Scientist: What is the target, and where does the binder sit?

Colleague: The target is ribonuclease PH from Alphaproteobacteria. A nanobody is modelled on a site that spans helices, loops and an exposed strand edge, with both hydrophobic and charged side chains. All structures here are computed, and every verdict on binding comes from a predicted interface, not a measurement.

Scientist: The target sequence is: MSDKPDLVNLVNIFFQYAREGNFVELEAMMTDDIEIIESESLPFAGRYTGKKALQNLYTKIMPMLRISEVRQFNLMLGESSVCCEVELIPEGSDEVIELMEMYVFRGDKLCMIKPFYYNHDQVHAVAKANAS

The starting nanobody is: EVQLVESGGGLVQPGGSLTLSCAASGFTHIINLMAWYRQAPGKKRELVAGIFYSGVTFYADSVKGRFTISRDNAKNSVYLQMNSLRAEDTAVYYCAAMSYLPDNSTIMQLYWGQGTLVTVSS

Predicted starting complex, target first:
Amino acid sequence: MSDKPDLVNLVNIFFQYAREGNFVELEAMMTDDIEIIESESLPFAGRYTGKKALQNLYTKIMPMLRISEVRQFNLMLGESSVCCEVELIPEGSDEVIELMEMYVFRGDKLCMIKPFYYNHDQVHAVAKANAS
Amino acid sequence: EVQLVESGGGLVQPGGSLTLSCAASGFTHIINLMAWYRQAPGKKRELVAGIFYSGVTFYADSVKGRFTISRDNAKNSVYLQMNSLRAEDTAVYYCAAMSYLPDNSTIMQLYWGQGTLVTVSS
Repeated sequence: MSDKPDLVNLVNIFFQYAREGNFVELEAMMTDDIEIIESESLPFAGRYTGKKALQNLYTKIMPMLRISEVRQFNLMLGESSVCCEVELIPEGSDEVIELMEMYVFRGDKLCMIKPFYYNHDQVHAVAKANAS
Repeated sequence: EVQLVESGGGLVQPGGSLTLSCAASGFTHIINLMAWYRQAPGKKRELVAGIFYSGVTFYADSVKGRFTISRDNAKNSVYLQMNSLRAEDTAVYYCAAMSYLPDNSTIMQLYWGQGTLVTVSS
């Protein structure tokens, strides 16, 4: 119990490396087979694999949702995971897209990120409004 | 104070080329994403191209194969090489940058430049 990795601290370190642009250390925190799993009912559905998966996912999300602000807060510890509340703010919109991101660990390495959007119809509506 | 300053806009004939530049200053953290948006008269602002700090790029379908985005992380600068320009590329082009707020915040925010006009006239 007390010998387990401090997963909340690992997620905070992950965020710090992202802020610093320290991608060597950020990728070193991931397994080679890391994946991001987006629900089949989302416009960006699918499995995104490898240490560049997060960046590849955002190449789809940015044109679809035109996000102007991302908020990440309230880390919640599980057995082998940390959940983070996330809010995405589309540019020029009153909408707040709410989701939970679950960061799953294998030992002290991040092996999966699984986002859970609260309202999938909202996501589709934003994407449709931005299509031109 | 965060500033994004675009340059390189102007008048060009169809089939011509322009290079847009944007210099970013005042950011506390790295700029996770730099992008170009454009807005033609009477139209919504639309994404043109983006480039992450890592160098990964993405493009709107309407400009793929004609436009190339690049960045210089040491200068916090982003460039848009626009080739084979068409009348429909006429717009004000805006530089955009996404970065974490200062104060070690967990909030990332998109910042905008003032825009530079590109006119493609036949």

Numbering runs sequentially along each chain, with no antibody scheme. Each step alters the parent sequence, meaning the best design so far. What comes of F to W at position 58 with I to A at position 107?

Colleague: The pair is predicted to weaken binding. Binder F58 in CDR2 rests on target T59, M62 and P63, and I107 in CDR3 on target E69 and R71. The variant has no reliable pose, so crowding by tryptophan and lost packing with alanine are only possibilities.

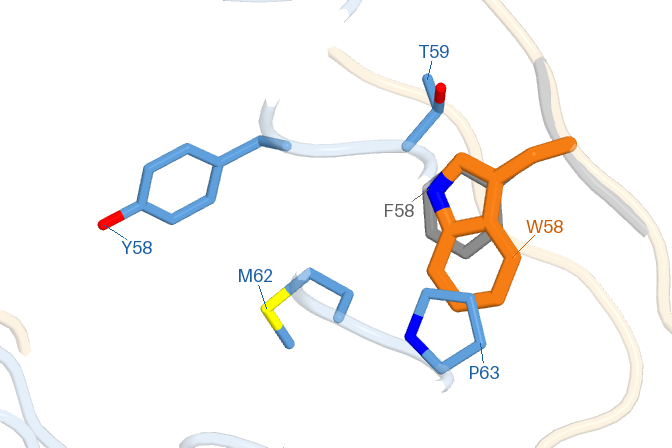
F to W at position 58, overlaid on the parent pose, with the old side chain gray, the new one orange and target Y58, T59, M62 and P63 blue. Here and below, any dashes link polar atoms that lie close in one sampled model; the text goes by what most predictions agree on, which may be fewer bonds.

Scientist: And Y to Q at position 100 with T to F at position 106?

Colleague: This step is computed to be favorable, and both CDR3 substitutions carry forward. Binder Y100 hydrogen bonds to target Q72, whereas Q100 bonds to target R19. F106 gives up threonine's backbone bond to Q72 but lies against both Q72 and R19. Closer engagement of R19 may explain the gain, though neither substitution is isolated.

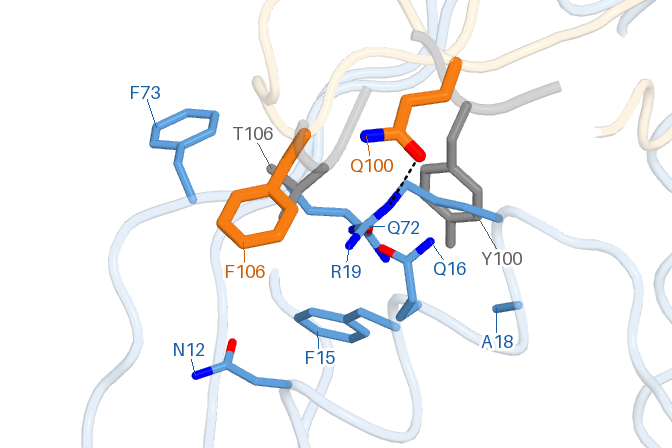
Y to Q at position 100 and T to F at position 106, near target R19 and Q72.

Scientist: What about S to D at position 54 with F to K at position 58?

Colleague: They are predicted to diminish binding sharply, leaving no dependable pose. In the parent sequence, S54 meets target F23, and F58 covers target T59, M62 and P63. Charges probably suit these largely nonpolar surfaces poorly.

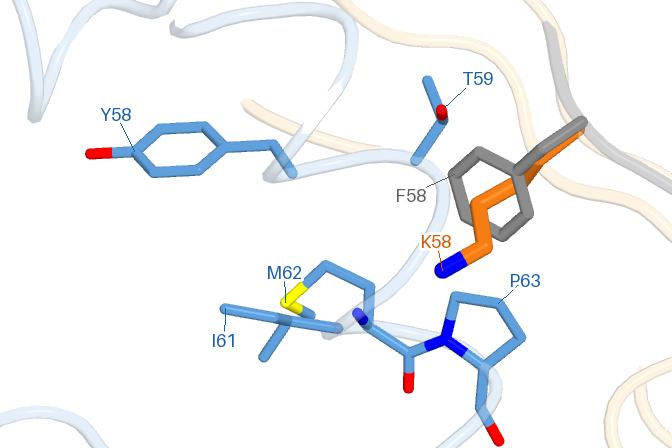
F to K at position 58, overlaid on the parent pose beside target T59, M62 and P63.

Scientist: Y to R at position 53 with L to P at position 110?

Colleague: That is computed to be strongly unfavorable, and the pose is uncertain. Binder Y53 only grazes target E20 and G21, but L110 in CDR3 pairs its backbone with target S68. Proline lacks an amide hydrogen and could disrupt that pairing, although arginine may share the blame.

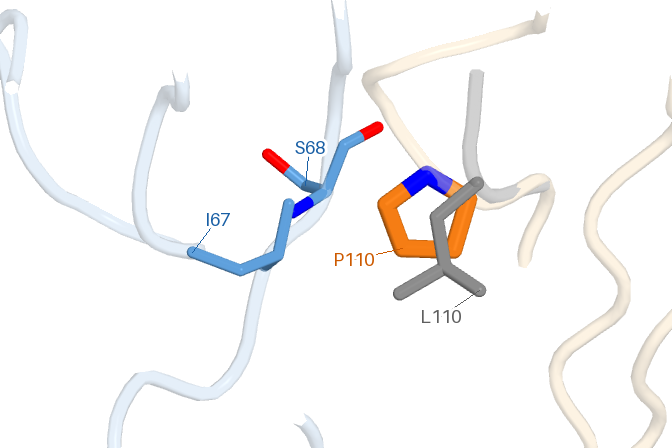
L to P at position 110, overlaid on the parent pose beside target I67 and S68.

Scientist: How does Y to E at position 53 fare alone?

Colleague: It is predicted to weaken binding greatly. Despite tyrosine's light contact with target E20 and G21, the variant cannot be placed reliably. Repulsion from E20 or loss of the ring could be responsible.

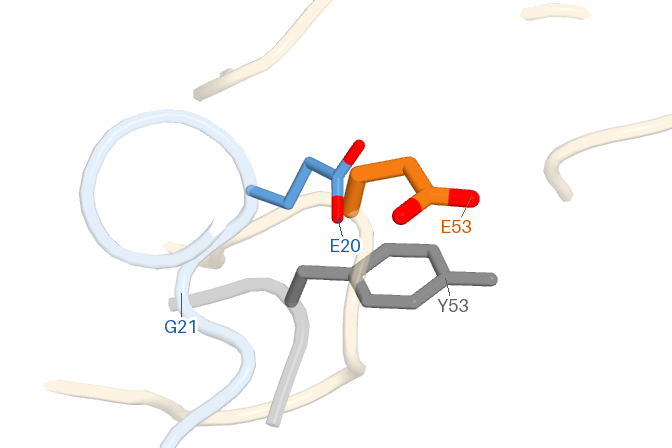
Y to E at position 53, with target E20 and G21.

Scientist: Take F to E at position 52 with S to M at position 54.

Colleague: This step is computed to be very unfavorable, with no trustworthy pose. Binder F52 nestles against target F23 and Y58, and S54 also meets F23. A carboxylate seems a poor partner for those rings, and methionine may be too bulky.

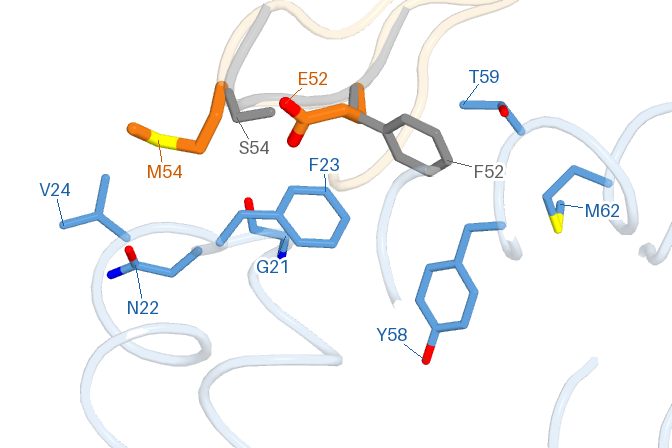
F to E at position 52 and S to M at position 54, overlaid on the parent pose near target F23 and Y58.

Scientist: S to R at position 54 with F to M at position 58?

Colleague: Together they are predicted to diminish binding severely, and the new contacts are uncertain. A long, charged side chain replaces serine beside target F23, while a flexible one replaces the ring over target M62 and P63. This step cannot separate their effects.

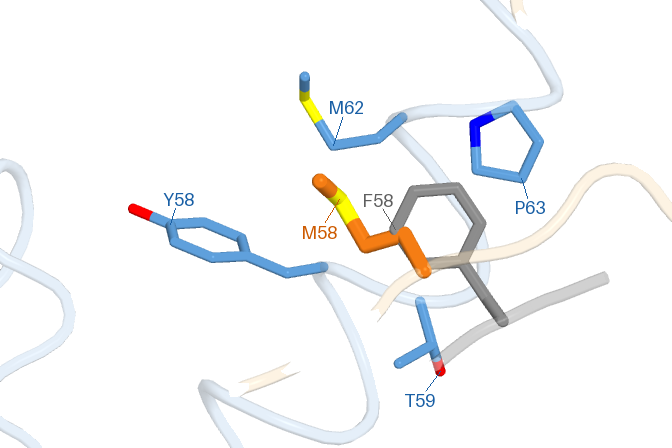
F to M at position 58, with target T59, M62 and P63.

Scientist: What does Q to K at position 109 do?

Colleague: It is predicted to boost binding substantially and joins the parent sequence. Both residues at this CDR3 position merely brush target S68 and E69, so direct contacts do not explain the gain. Attraction between lysine and E69 is plausible. Elsewhere, binder N32 gains contact with target G21 and binder V56 with target Q55, while F106 leaves target R19.

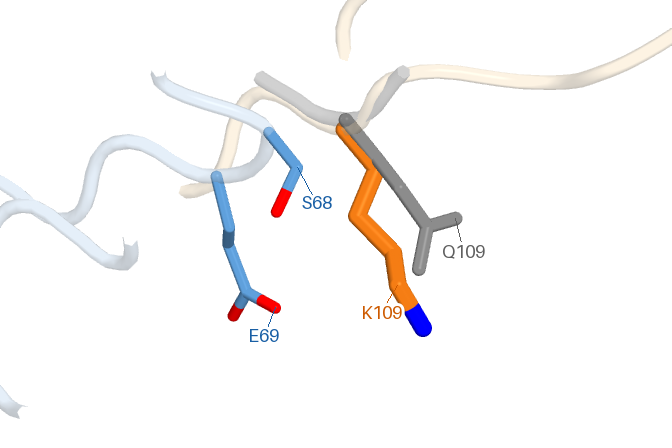
Q to K at position 109, with target S68 and E69.

Scientist: And N to G at position 32 with S to Q at position 105?

Colleague: The pair is predicted to strengthen binding, and both are kept. In CDR1, glycine loses asparagine's hydrogen bonds to the backbone of target A18 and R19. In CDR3, Q105 retains serine's backbone bond to R19. Binder S54 gains a bond to the backbone of target G21, and Q100, bonded to target Q16 in the parent sequence, returns to R19. The loops may settle better, but the credit cannot be divided.

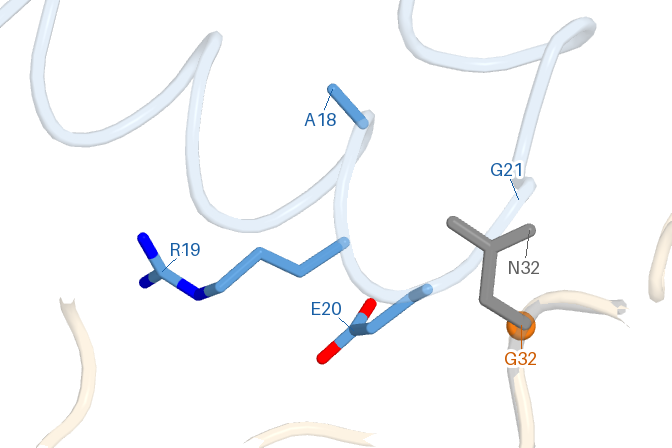
N to G at position 32, with target A18, R19, E20 and G21.

Scientist: V to S at position 56 with M to Y at position 108?

Colleague: These are computed to be highly unfavorable, despite added hydrogen bonds. Binder S56 bonds to target Q55 but loses valine's contact with target F23. Y108 keeps the backbone pairing with target V70 and adds a bond to the backbone of target R19. Lost hydrophobic cover, or the cost of fitting tyrosine, may outweigh those bonds.

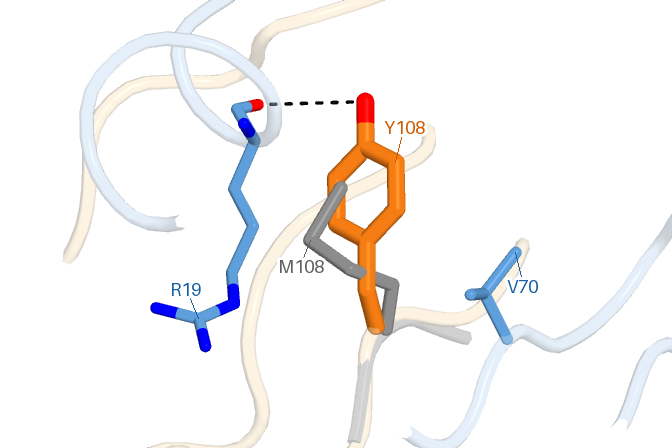
M to Y at position 108, with target R19 and V70.

Scientist: How about Q to P at position 105 with F to G at position 106?

Colleague: Predicted binding is essentially unchanged, so the parent sequence stays. Backbone bonds from these positions to target R19 and Q72 give way to faint contacts, and binder Q100 switches from target R19 to Q16. This stretch of CDR3 appears tolerant.

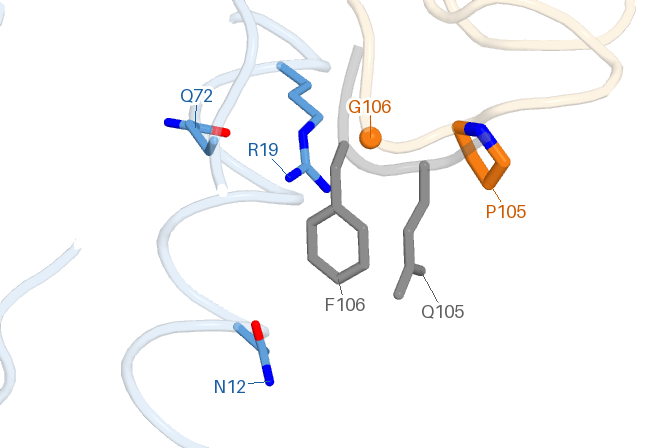
Q to P at position 105 and F to G at position 106, with target N12, R19 and Q72.

Scientist: F to I at position 52?

Colleague: That substitution is predicted to weaken binding. Isoleucine still reaches target G21, F23 and Y58, but binder S54 and V56 lose contact with F23, and S54 loses a bond to G21. The ring may hold its CDR2 neighbors in place.

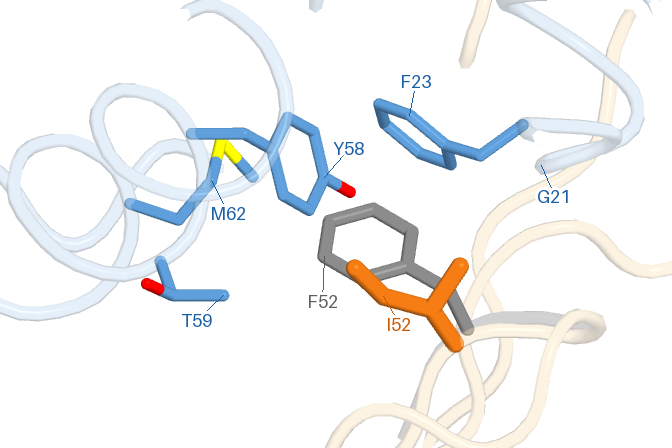
F to I at position 52, with target G21, F23 and Y58.

Scientist: What follows from L to K at position 33?

Colleague: It is computed to be unfavorable. Leucine in CDR1 hardly reaches target M62, whereas lysine presses against it, and binder S54 loses a bond to target G21. The closer contact probably fails to repay placing a charge beside a nonpolar residue.

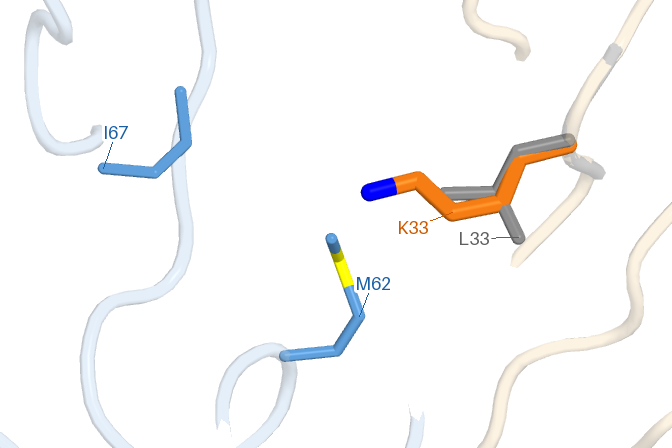
L to K at position 33, with target M62 and I67.

Scientist: T to H at position 57 with M to H at position 98?

Colleague: This step is predicted to diminish binding. Position 57 in CDR2 skims target T59 either way. H98 in CDR3 keeps methionine's contact with target S68 and adds a hydrogen bond to the backbone of target I67. These contacts do not explain the loss.

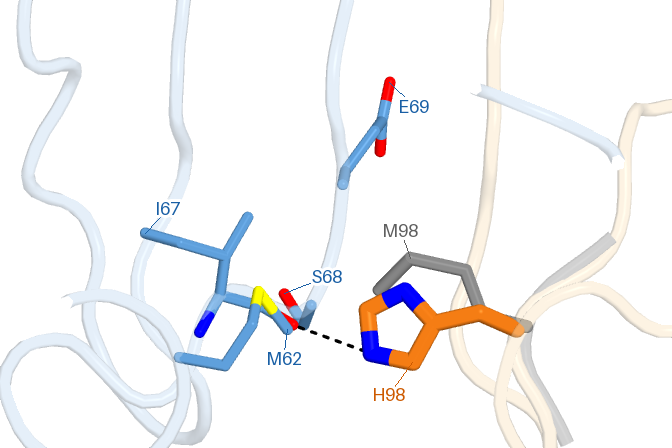
M to H at position 98, with target I67, S68 and E69.

Scientist: And Y to F at position 53?

Colleague: It is computed to be neutral and is not kept. Either ring lies against target G21, so the hydroxyl looks dispensable.

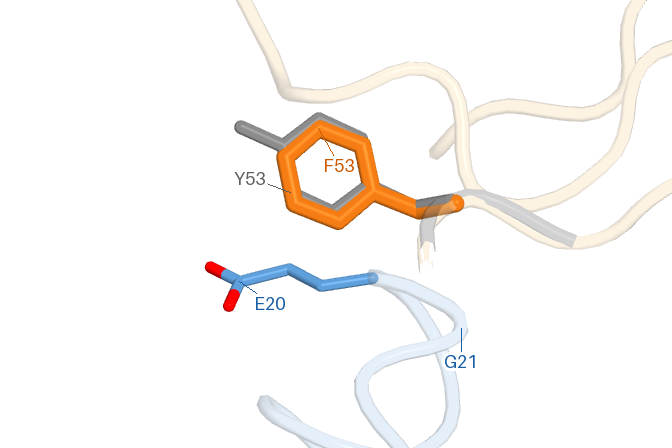
Y to F at position 53, with target E20 and G21.

Scientist: F to M at position 58 with F to D at position 106?

Colleague: Predicted binding holds about level, and the parent sequence stands. Binder M58 keeps target T59 and M62 but loses P63. D106 retains the backbone bond to target Q72 and adds a salt bridge to target R19, which may compensate. Methionine's acceptability here casts suspicion on its earlier partner, R54, though the background differs.

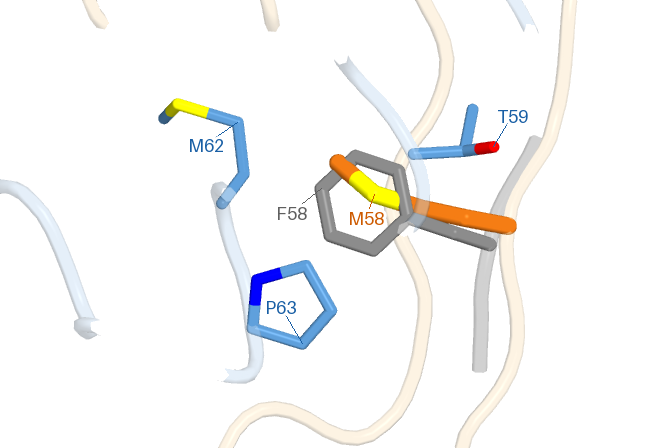
F to M at position 58, beside target T59, M62 and P63.

Scientist: G to A at position 32 with Q to R at position 105?

Colleague: The pair makes little difference to predicted binding and is not carried forward. Binder A32 touches target E20, while S54 loses a bond to target G21. R105 keeps the backbone bond to target R19 and leans against it, bringing like charges together. Gains and costs may cancel.

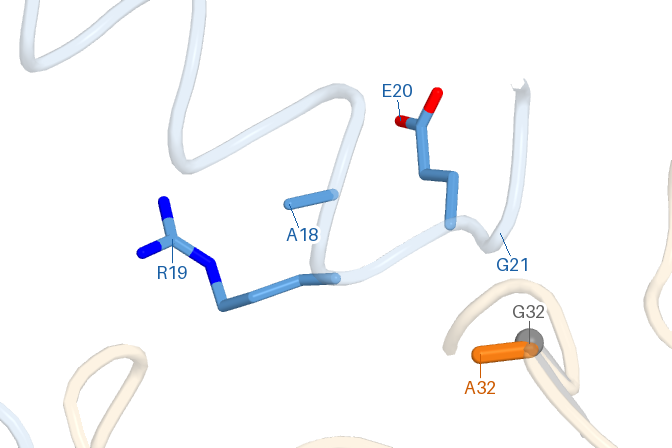
G to A at position 32, with target R19, E20 and G21.

Scientist: Which design ranks highest overall?

Colleague: The one carrying G32, Q100, Q105, F106 and K109, which has a confidently modelled interface and is predicted to bind far better than the start. Its sequence is: EVQLVESGGGLVQPGGSLTLSCAASGFTHIIGLMAWYRQAPGKKRELVAGIFYSGVTFYADSVKGRFTISRDNAKNSVYLQMNSLRAEDTAVYYCAAMSQLPDNQFIMKLYWGQGTLVTVSS

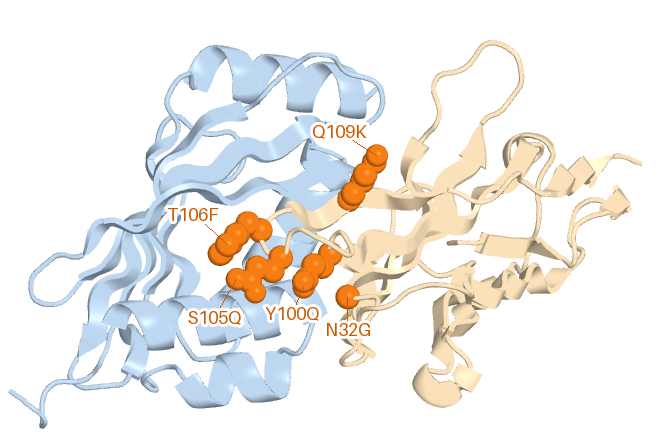
The final complex, with the target pale blue, the binder pale orange and side chains that differ from the start as orange spheres.

Scientist: So what does this target want from a binder?

Colleague: The predictions favor a largely hydrophobic CDR2 over target G21, F23, Y58, M62 and P63. That means phenylalanine at binder position 52, an aromatic ring at 53 and, on evidence from paired substitutions, a small serine at 54, valine at 56 and phenylalanine or perhaps methionine at 58.

In CDR3, they favor keeping M108 and L110, whose backbones pair with target V70 and S68, and placing lysine at 109 near target E69. Glutamine at 100 and a small residue at 32 belong to favorable combinations, while 105 and 106 accept varied side chains.

They disfavor glutamate at 53, lysine at 33 and isoleucine at 52, and probably charges at 52, 54 or 58 and proline at 110. Extra hydrogen bonds alone do not assure stronger predicted binding.